The target is a barstar (barnase inhibitor) domain-containing protein from Ensifer, possibly just one domain of it.

Target sequence: MKHLVIDCQGIATDADLWRRYLAVTNPVAGRDFGCNLDAFWDAVEGGGPGYPGRCKLTFKNAAALNHIKTGSGVSLLDALQNIARAATVVVIEFK

The starting design is a 92-residue minibinder: DAEEIAKKIFSDEEIKEIYEFQKKKIEEEVLELLGKEKKIEYELQIMMDINDTLVIRLAAFIEDEPNIGIKIDLEVDKNGNISISSKVIRLN

Folding the sequences together gives this model.
């Protein structure tokens, strides 16, 4: 199983996260990836634009994402953890 | 740390029993889904969600089936309630 690591150190905005995600994972139809949580959820649960392939995806230094708030008020890390629970073809973990 | 929390709730023997139960459930689902036994690569995950629910997940990667995902979750909520669920996804 392929193992992909996204280092979250230095990420200040959600846009920073998605830029780094795209650079590391080079996903299916990455140019059409919406660069938001809903798009990421769709990609890792069901495939399509942004799907990184069958892999283990690790967000390293993930505590850095606690500083970034989403529209619902939860942190970006909390939102990603919820998506990780939904993901089946991609195994997502946080370090 | 989710692993540390899991170790406070479950003994090493209980974690092994959970793992073996999850493996058996996955093997049954694979046989039902595909009609035959397959080699399965397992990935154990222990995580916490935003509701303080501990999740012990066994994920399955099935040989020659890159588009099928199977997982079995054992969840312990903040009140100590335990539940088990499975999810099967088949990509196009």
């Amino acid at each position: 199983m392929k193992h992909l690591v996204i280092d979250c150190q230095g990420i200040a905005t959600d846009a920073d996260l998605w830029r780094r995600y795209l650079a590391v994972t080079n996903p299916v139809a990455g140019r059409d990836f919406g660069c938001n949580l809903d798009a990421f959820w769709d990609a890792v649960e069901g495939g399509g634009p942004g799907y990184p392939g069958r892999c283990k995806l690790t967000f390293k230094n993930a505590a850095a994402l606690n500083h970034i708030k989403t529209g619902s008020g939860v942190s970006l890390l909390d939102a990603l953890q919820n998506i990780a629970r939904a993901a089946t073809v991609v195994v997502i973990e946080f370090k | 740390d989710a692993e540390e929390i899991a170790k406070k709730i479950f003994s090493d023997e209980e974690i092994k029993e959970i793992y073996e139960f999850q493996k058996k459930k996955i093997e049954e689902e694979v046989l039902e889904l595909l009609g035959k036994e397959k080699k399965i690569e397992y990935e154990l995950q222990i995580m916490m969600d935003i509701n303080d629910t501990l999740v012990i997940r066994l994920a399955a990667f099935i040989e020659d089936e890159p588009n099928i995902g199977i997982k079995i979750d054992l969840e312990v909520d903040k009140n100590g309630n335990i539940s088990i669920s499975s999810k099967v996804i088949r990509l196009n």

The site on the target includes a helix bearing R85, a loop through T88 and V89, and a strand bearing V91. M1, E45, Y51, R54 and K56 also contribute. The binder meets this surface with four strands and their loops. All structures and changes in binding described here come from computation, with nothing measured. Each round alters the incumbent, the best design so far.

Round 1 pairs D49->Y with K87->Y. Binder D49, on the first strand, forms a salt bridge with target R85, and K87, on the fourth, forms one with target E45. The pair is predicted to weaken binding. The variant cannot be placed reliably, but losing complementary charges is a plausible cause.

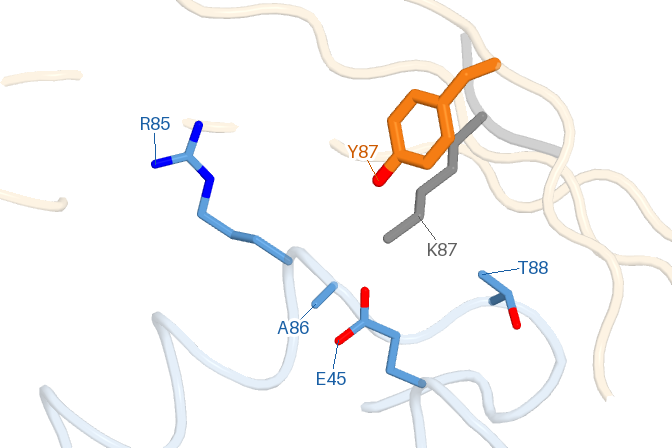
The binder's K87->Y swap, old side chain gray and new one orange, with target E45, R85 and T88 in blue. Dashes in these pictures mark polar contacts in a single prediction; the description keeps to bonds found in a majority of the models.

Round 2 makes F61->Q and L91->F. Binder F61, on the second strand, lies against target M1, R54 and V91, while loop residue L91 rests on target G46, Y51 and V89. The calculation disfavors the change and leaves the binding geometry uncertain. Glutamine may supply too little nonpolar surface, or phenylalanine may fit the leucine's place poorly.

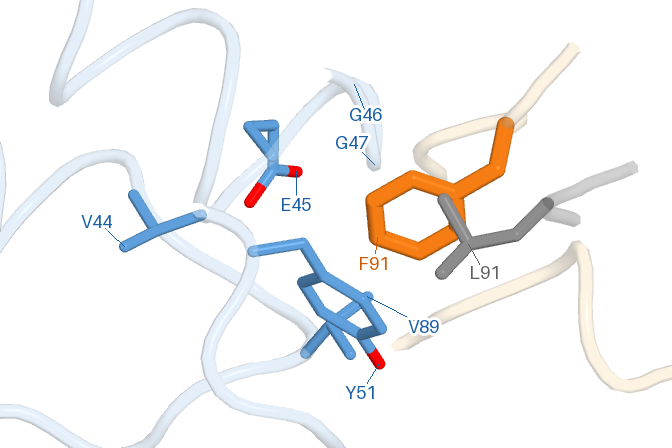
Binder L91->F beside target G46, Y51 and V89.

Round 3 tries G69->S on the third strand, where the glycine grazes target T88 and V89. This is predicted to be deleterious. No dependable pose emerges, so it is only a guess that the position lacks room for a side chain.

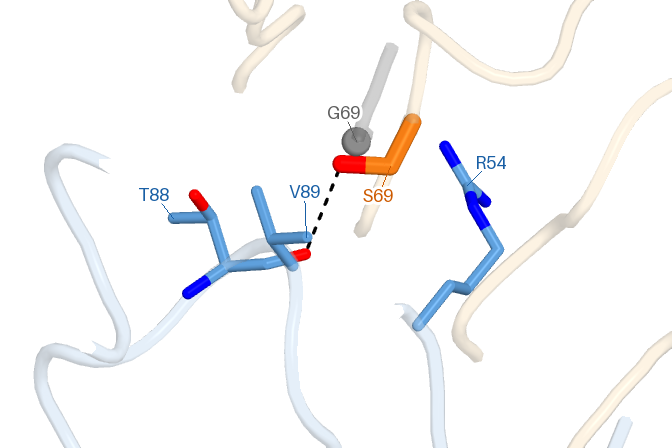
Binder G69->S with target R54, T88 and V89.

Round 4 combines Q45->N and I89->R. Binder Q45, on the first strand, touches target V91 and hydrogen-bonds to the backbone of target I92; I89, on the fourth, rests on target T88. The pair is expected to enhance affinity greatly and becomes the incumbent. N45 only skims the target, but R89 lies along target E45, T88 and V89, engaging both the carboxylate and the backbone of E45. Binder K71 also gains contacts with target A87 and T88. A long, positively tipped side chain probably suits this partly nonpolar, partly acidic patch, although neither swap is tested alone.

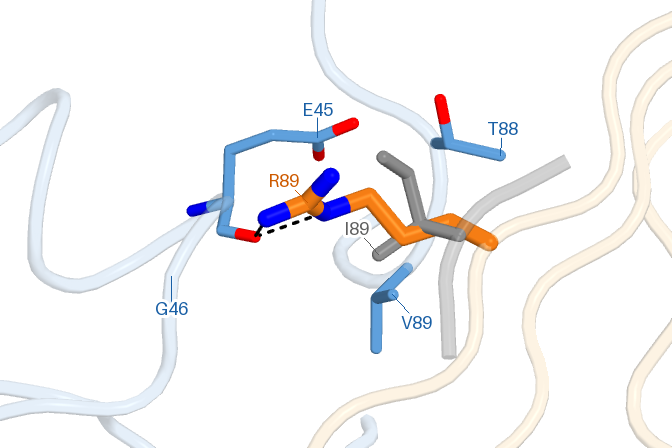
Binder I89->R with target E45, T88 and V89.

Round 5 introduces E41->R and E75->Y. On the first strand, binder E41 touches target M1 and hydrogen-bonds to its backbone; on the third, E75 pairs with target R85. A large destabilization of the complex is predicted, with no trustworthy pose. Both swaps remove acids, which may be needed near R85 and the start of the target chain.

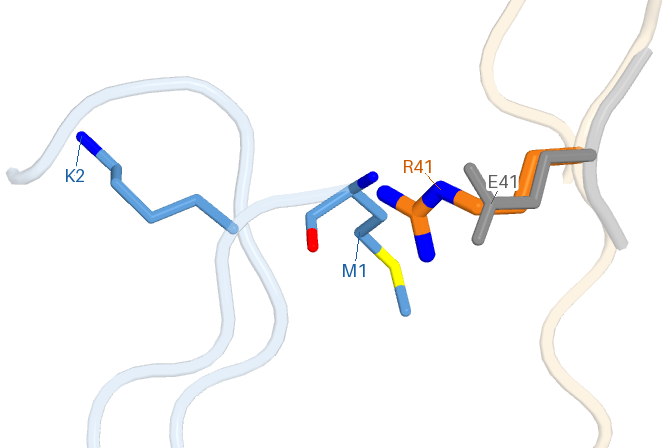
Binder E41->R near target M1 and K2, with the variant laid onto the incumbent's pose.

Round 6 brings I50->S and F61->T. Binder loop residue I50 contacts target N82, and F61 covers target M1, R54, C55 and V91. Binding is predicted to weaken sharply. The new contacts are uncertain, but smaller, polar side chains would be expected to give up packing.

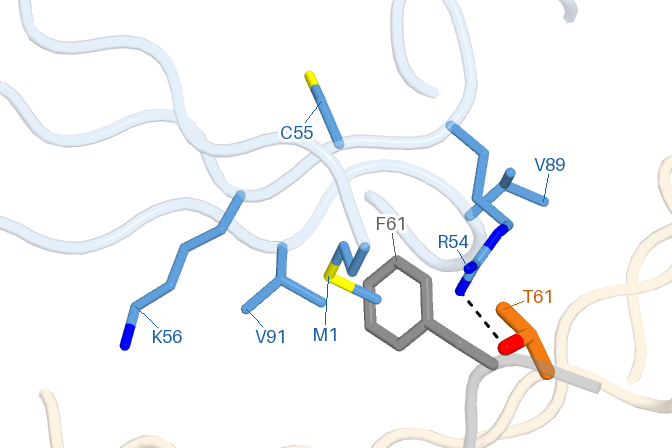
Binder F61->T among target M1, R54, C55 and V91.

Round 7 makes the single swap R89->K, where the binder's arginine lies along target E45, T88 and V89 and bonds to E45. The swap is predicted to be beneficial and is carried forward. Lysine keeps the packing but loses the salt bridge and backbone hydrogen bond. The contacts do not explain the gain, though they suggest those polar bonds are dispensable.

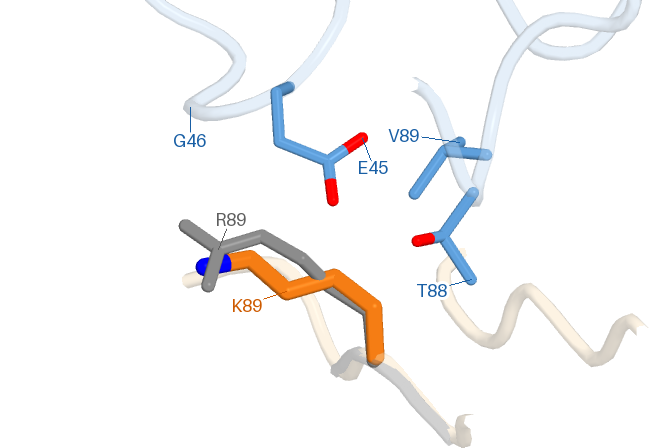
Binder R89->K beside target E45, T88 and V89.

Round 8 joins G69->S to I70->F on the third strand. Both old residues brush target T88, and G69 also brushes target V89. The calculation strongly disfavors the pair. S69 remains marginal and F70 has no steady partner. Elsewhere, binder N45, I50 and K89 gain contacts, while E41, F61 and K71 lose some. Given round 3, serine is a reasonable suspect, perhaps because it shifts how the sheet sits.

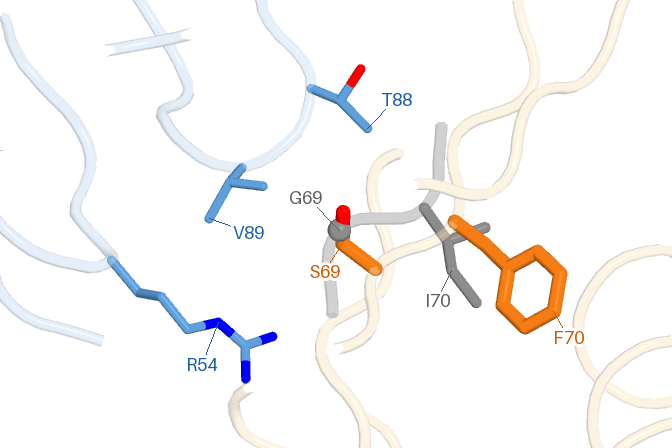
Binder G69->S and I70->F with target R54, T88 and V89.

Round 9 tests E75->Q and K87->N. Binder E75 pairs with target R85, while K87 pairs with target E45 and leans on T88. Affinity is expected to fall steeply. Q75 still hydrogen-bonds to R85, and N87 hardly reaches T88. Neutral amides seem to be poor substitutes for charge at one or both positions.

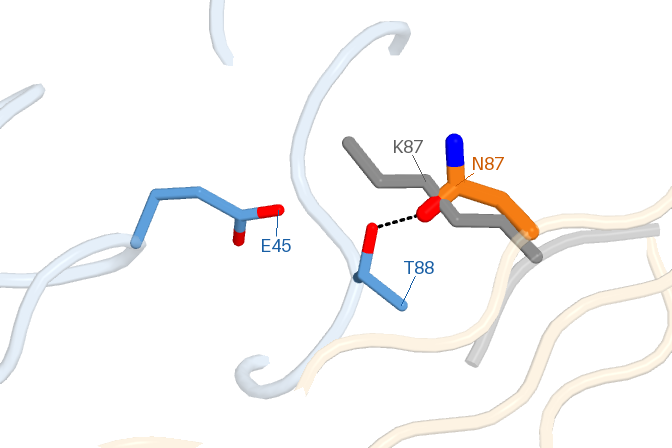
Binder K87->N with target E45 and T88.

Round 10 makes V55->L and E75->R. Binder V55, on the second strand, sits against target R85, the salt-bridge partner of E75. The result is predicted to be highly deleterious, and no pose is reliable. An arginine facing R85 probably repels it, and the larger leucine may add crowding.

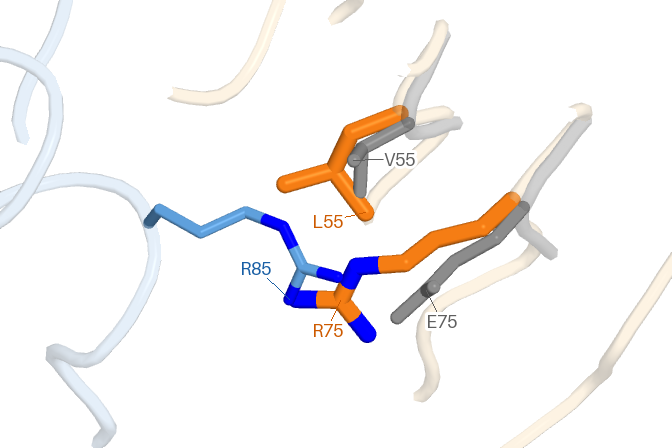
Binder V55->L and E75->R around target R85, with the variant laid onto the incumbent's pose.

Round 11 applies D49->W and E75->W to binder acids that both pair with target R85. These swaps are predicted to destabilize the complex severely. The arrangement is unresolved, but bulky, uncharged rings presumably cannot replace carboxylates around a guanidinium group.

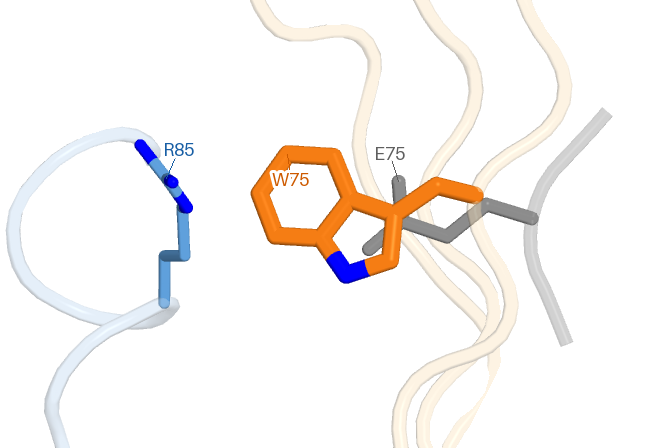
Binder E75->W next to target R85.

Round 12 couples I70->L with K89->R. Binder I70 grazes target T88, and K89 rests on target E45, T88 and V89. The pair is expected to reduce affinity. L70 stays peripheral, while R89 recovers its salt bridge and hydrogen bond to E45. As in round 7, those added bonds bring no predicted advantage, though leucine may share responsibility here.

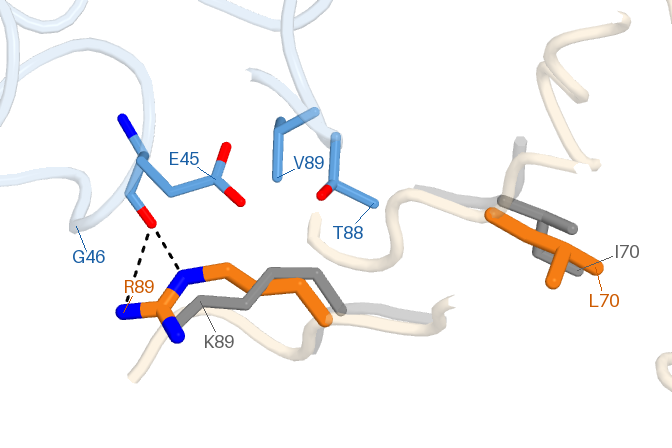
Binder I70->L and K89->R with target E45, T88 and V89.

Round 13 combines I70->F and E75->D, changing a light contact with target T88 and a salt bridge with target R85. The calculation favors this variant, which becomes the incumbent. F70 still only brushes T88, and D75 keeps the bridge. The shorter acid may hold R85 with less flexibility, but the contacts do not reveal which swap helps. That F70 is tolerated here adds to the suspicion of serine in round 8.

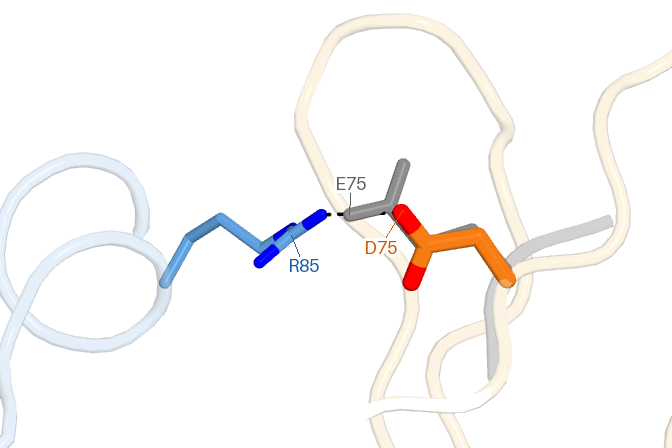
Binder E75->D next to target R85.

Round 14 tries F61->Y and F70->K. Binder F61 covers target M1, R54, C55 and V91, and F70 skims target T88. Predicted binding weakens greatly. Y61 keeps its partners except C55, K70 remains marginal, and binder E41 loses its packing against target M1. The added hydroxyl may fit badly, or lysine may disturb the binder's own packing.

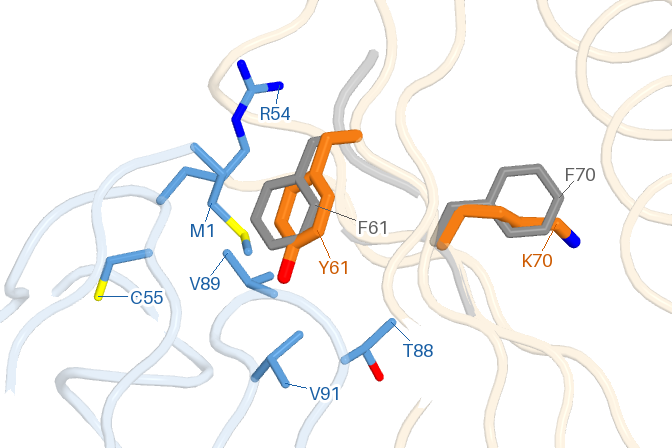
Binder F61->Y and F70->K with target M1, R54, C55, T88 and V91.

Round 15 places A59->P in the second strand, where alanine lightly touches target V91. The swap is strongly disfavored by the calculation. Proline presses on V91, and binder M47 and I50 gain contacts, but E41 loses its hold on target M1 and R57 its hydrogen bond to target A87. Proline lacks an amide hydrogen and restricts the backbone, so it probably distorts the strand.

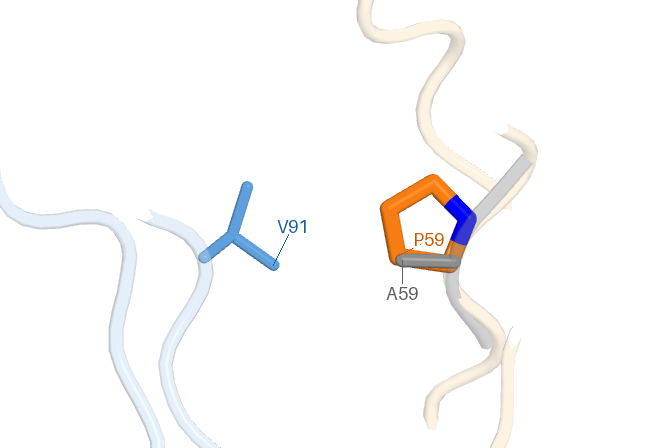
Binder A59->P beside target V91.

Round 16 makes E41->K and D49->A. Binder E41 holds target M1 through packing and a backbone hydrogen bond, and D49 pairs with target R85. A large reduction in affinity is expected. K41 finds no steady partner and A49 scarcely reaches R85. Binder R57 now rests on R85, but M47 slips off it and F61 leaves target C55. The loss of either acid could account for the result.

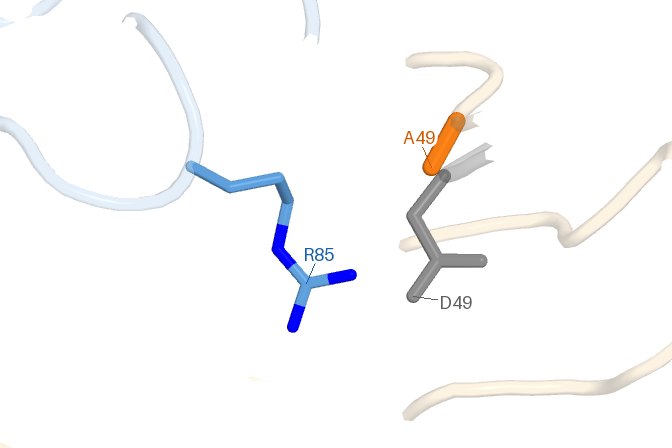
Binder D49->A next to target R85.

The best design overall comes from round 13. It carries Q45->N, I70->F, E75->D and I89->K, and is predicted to bind far more strongly than the start.

Final sequence: DAEEIAKKIFSDEEIKEIYEFQKKKIEEEVLELLGKEKKIEYELNIMMDINDTLVIRLAAFIEDEPNIGFKIDLDVDKNGNISISSKVKRLN

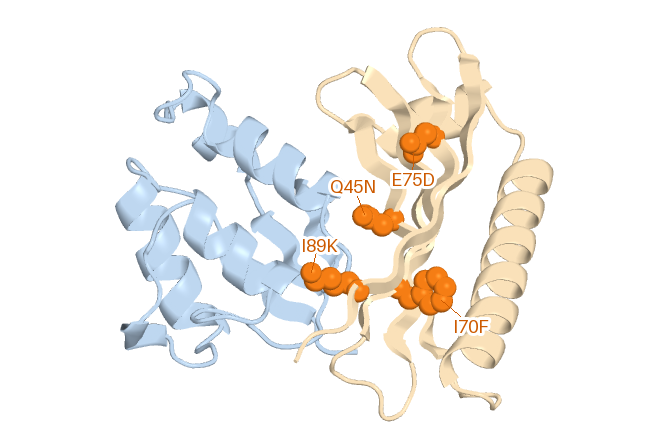
The whole final complex, target pale blue and binder pale orange, with side chains that differ from the start as orange spheres.

The predictions favor a binder that surrounds target R85 with acids, here D49, D73 and D75, while M47 and V55 pack against it. Binder R57 and K71 add hydrogen bonds to the target backbone between A84 and A87, although neither was varied. Toward target E45, the favored design uses K87 for a salt bridge and a long side chain at 89 that also covers target T88 and V89, with lysine preferred to arginine. It keeps phenylalanine at 61 over target M1, R54, C55 and V91, glutamate at 41 beside M1, and aliphatic side chains at 50 and 91.

The calculations argue against removing or reversing the negative charges around target R85, and against polar replacements for binder F61, though both lessons rest on paired swaps. Serine at binder position 69 and proline at 59 are each disfavored on their own, so even positions that hardly meet the target call for care.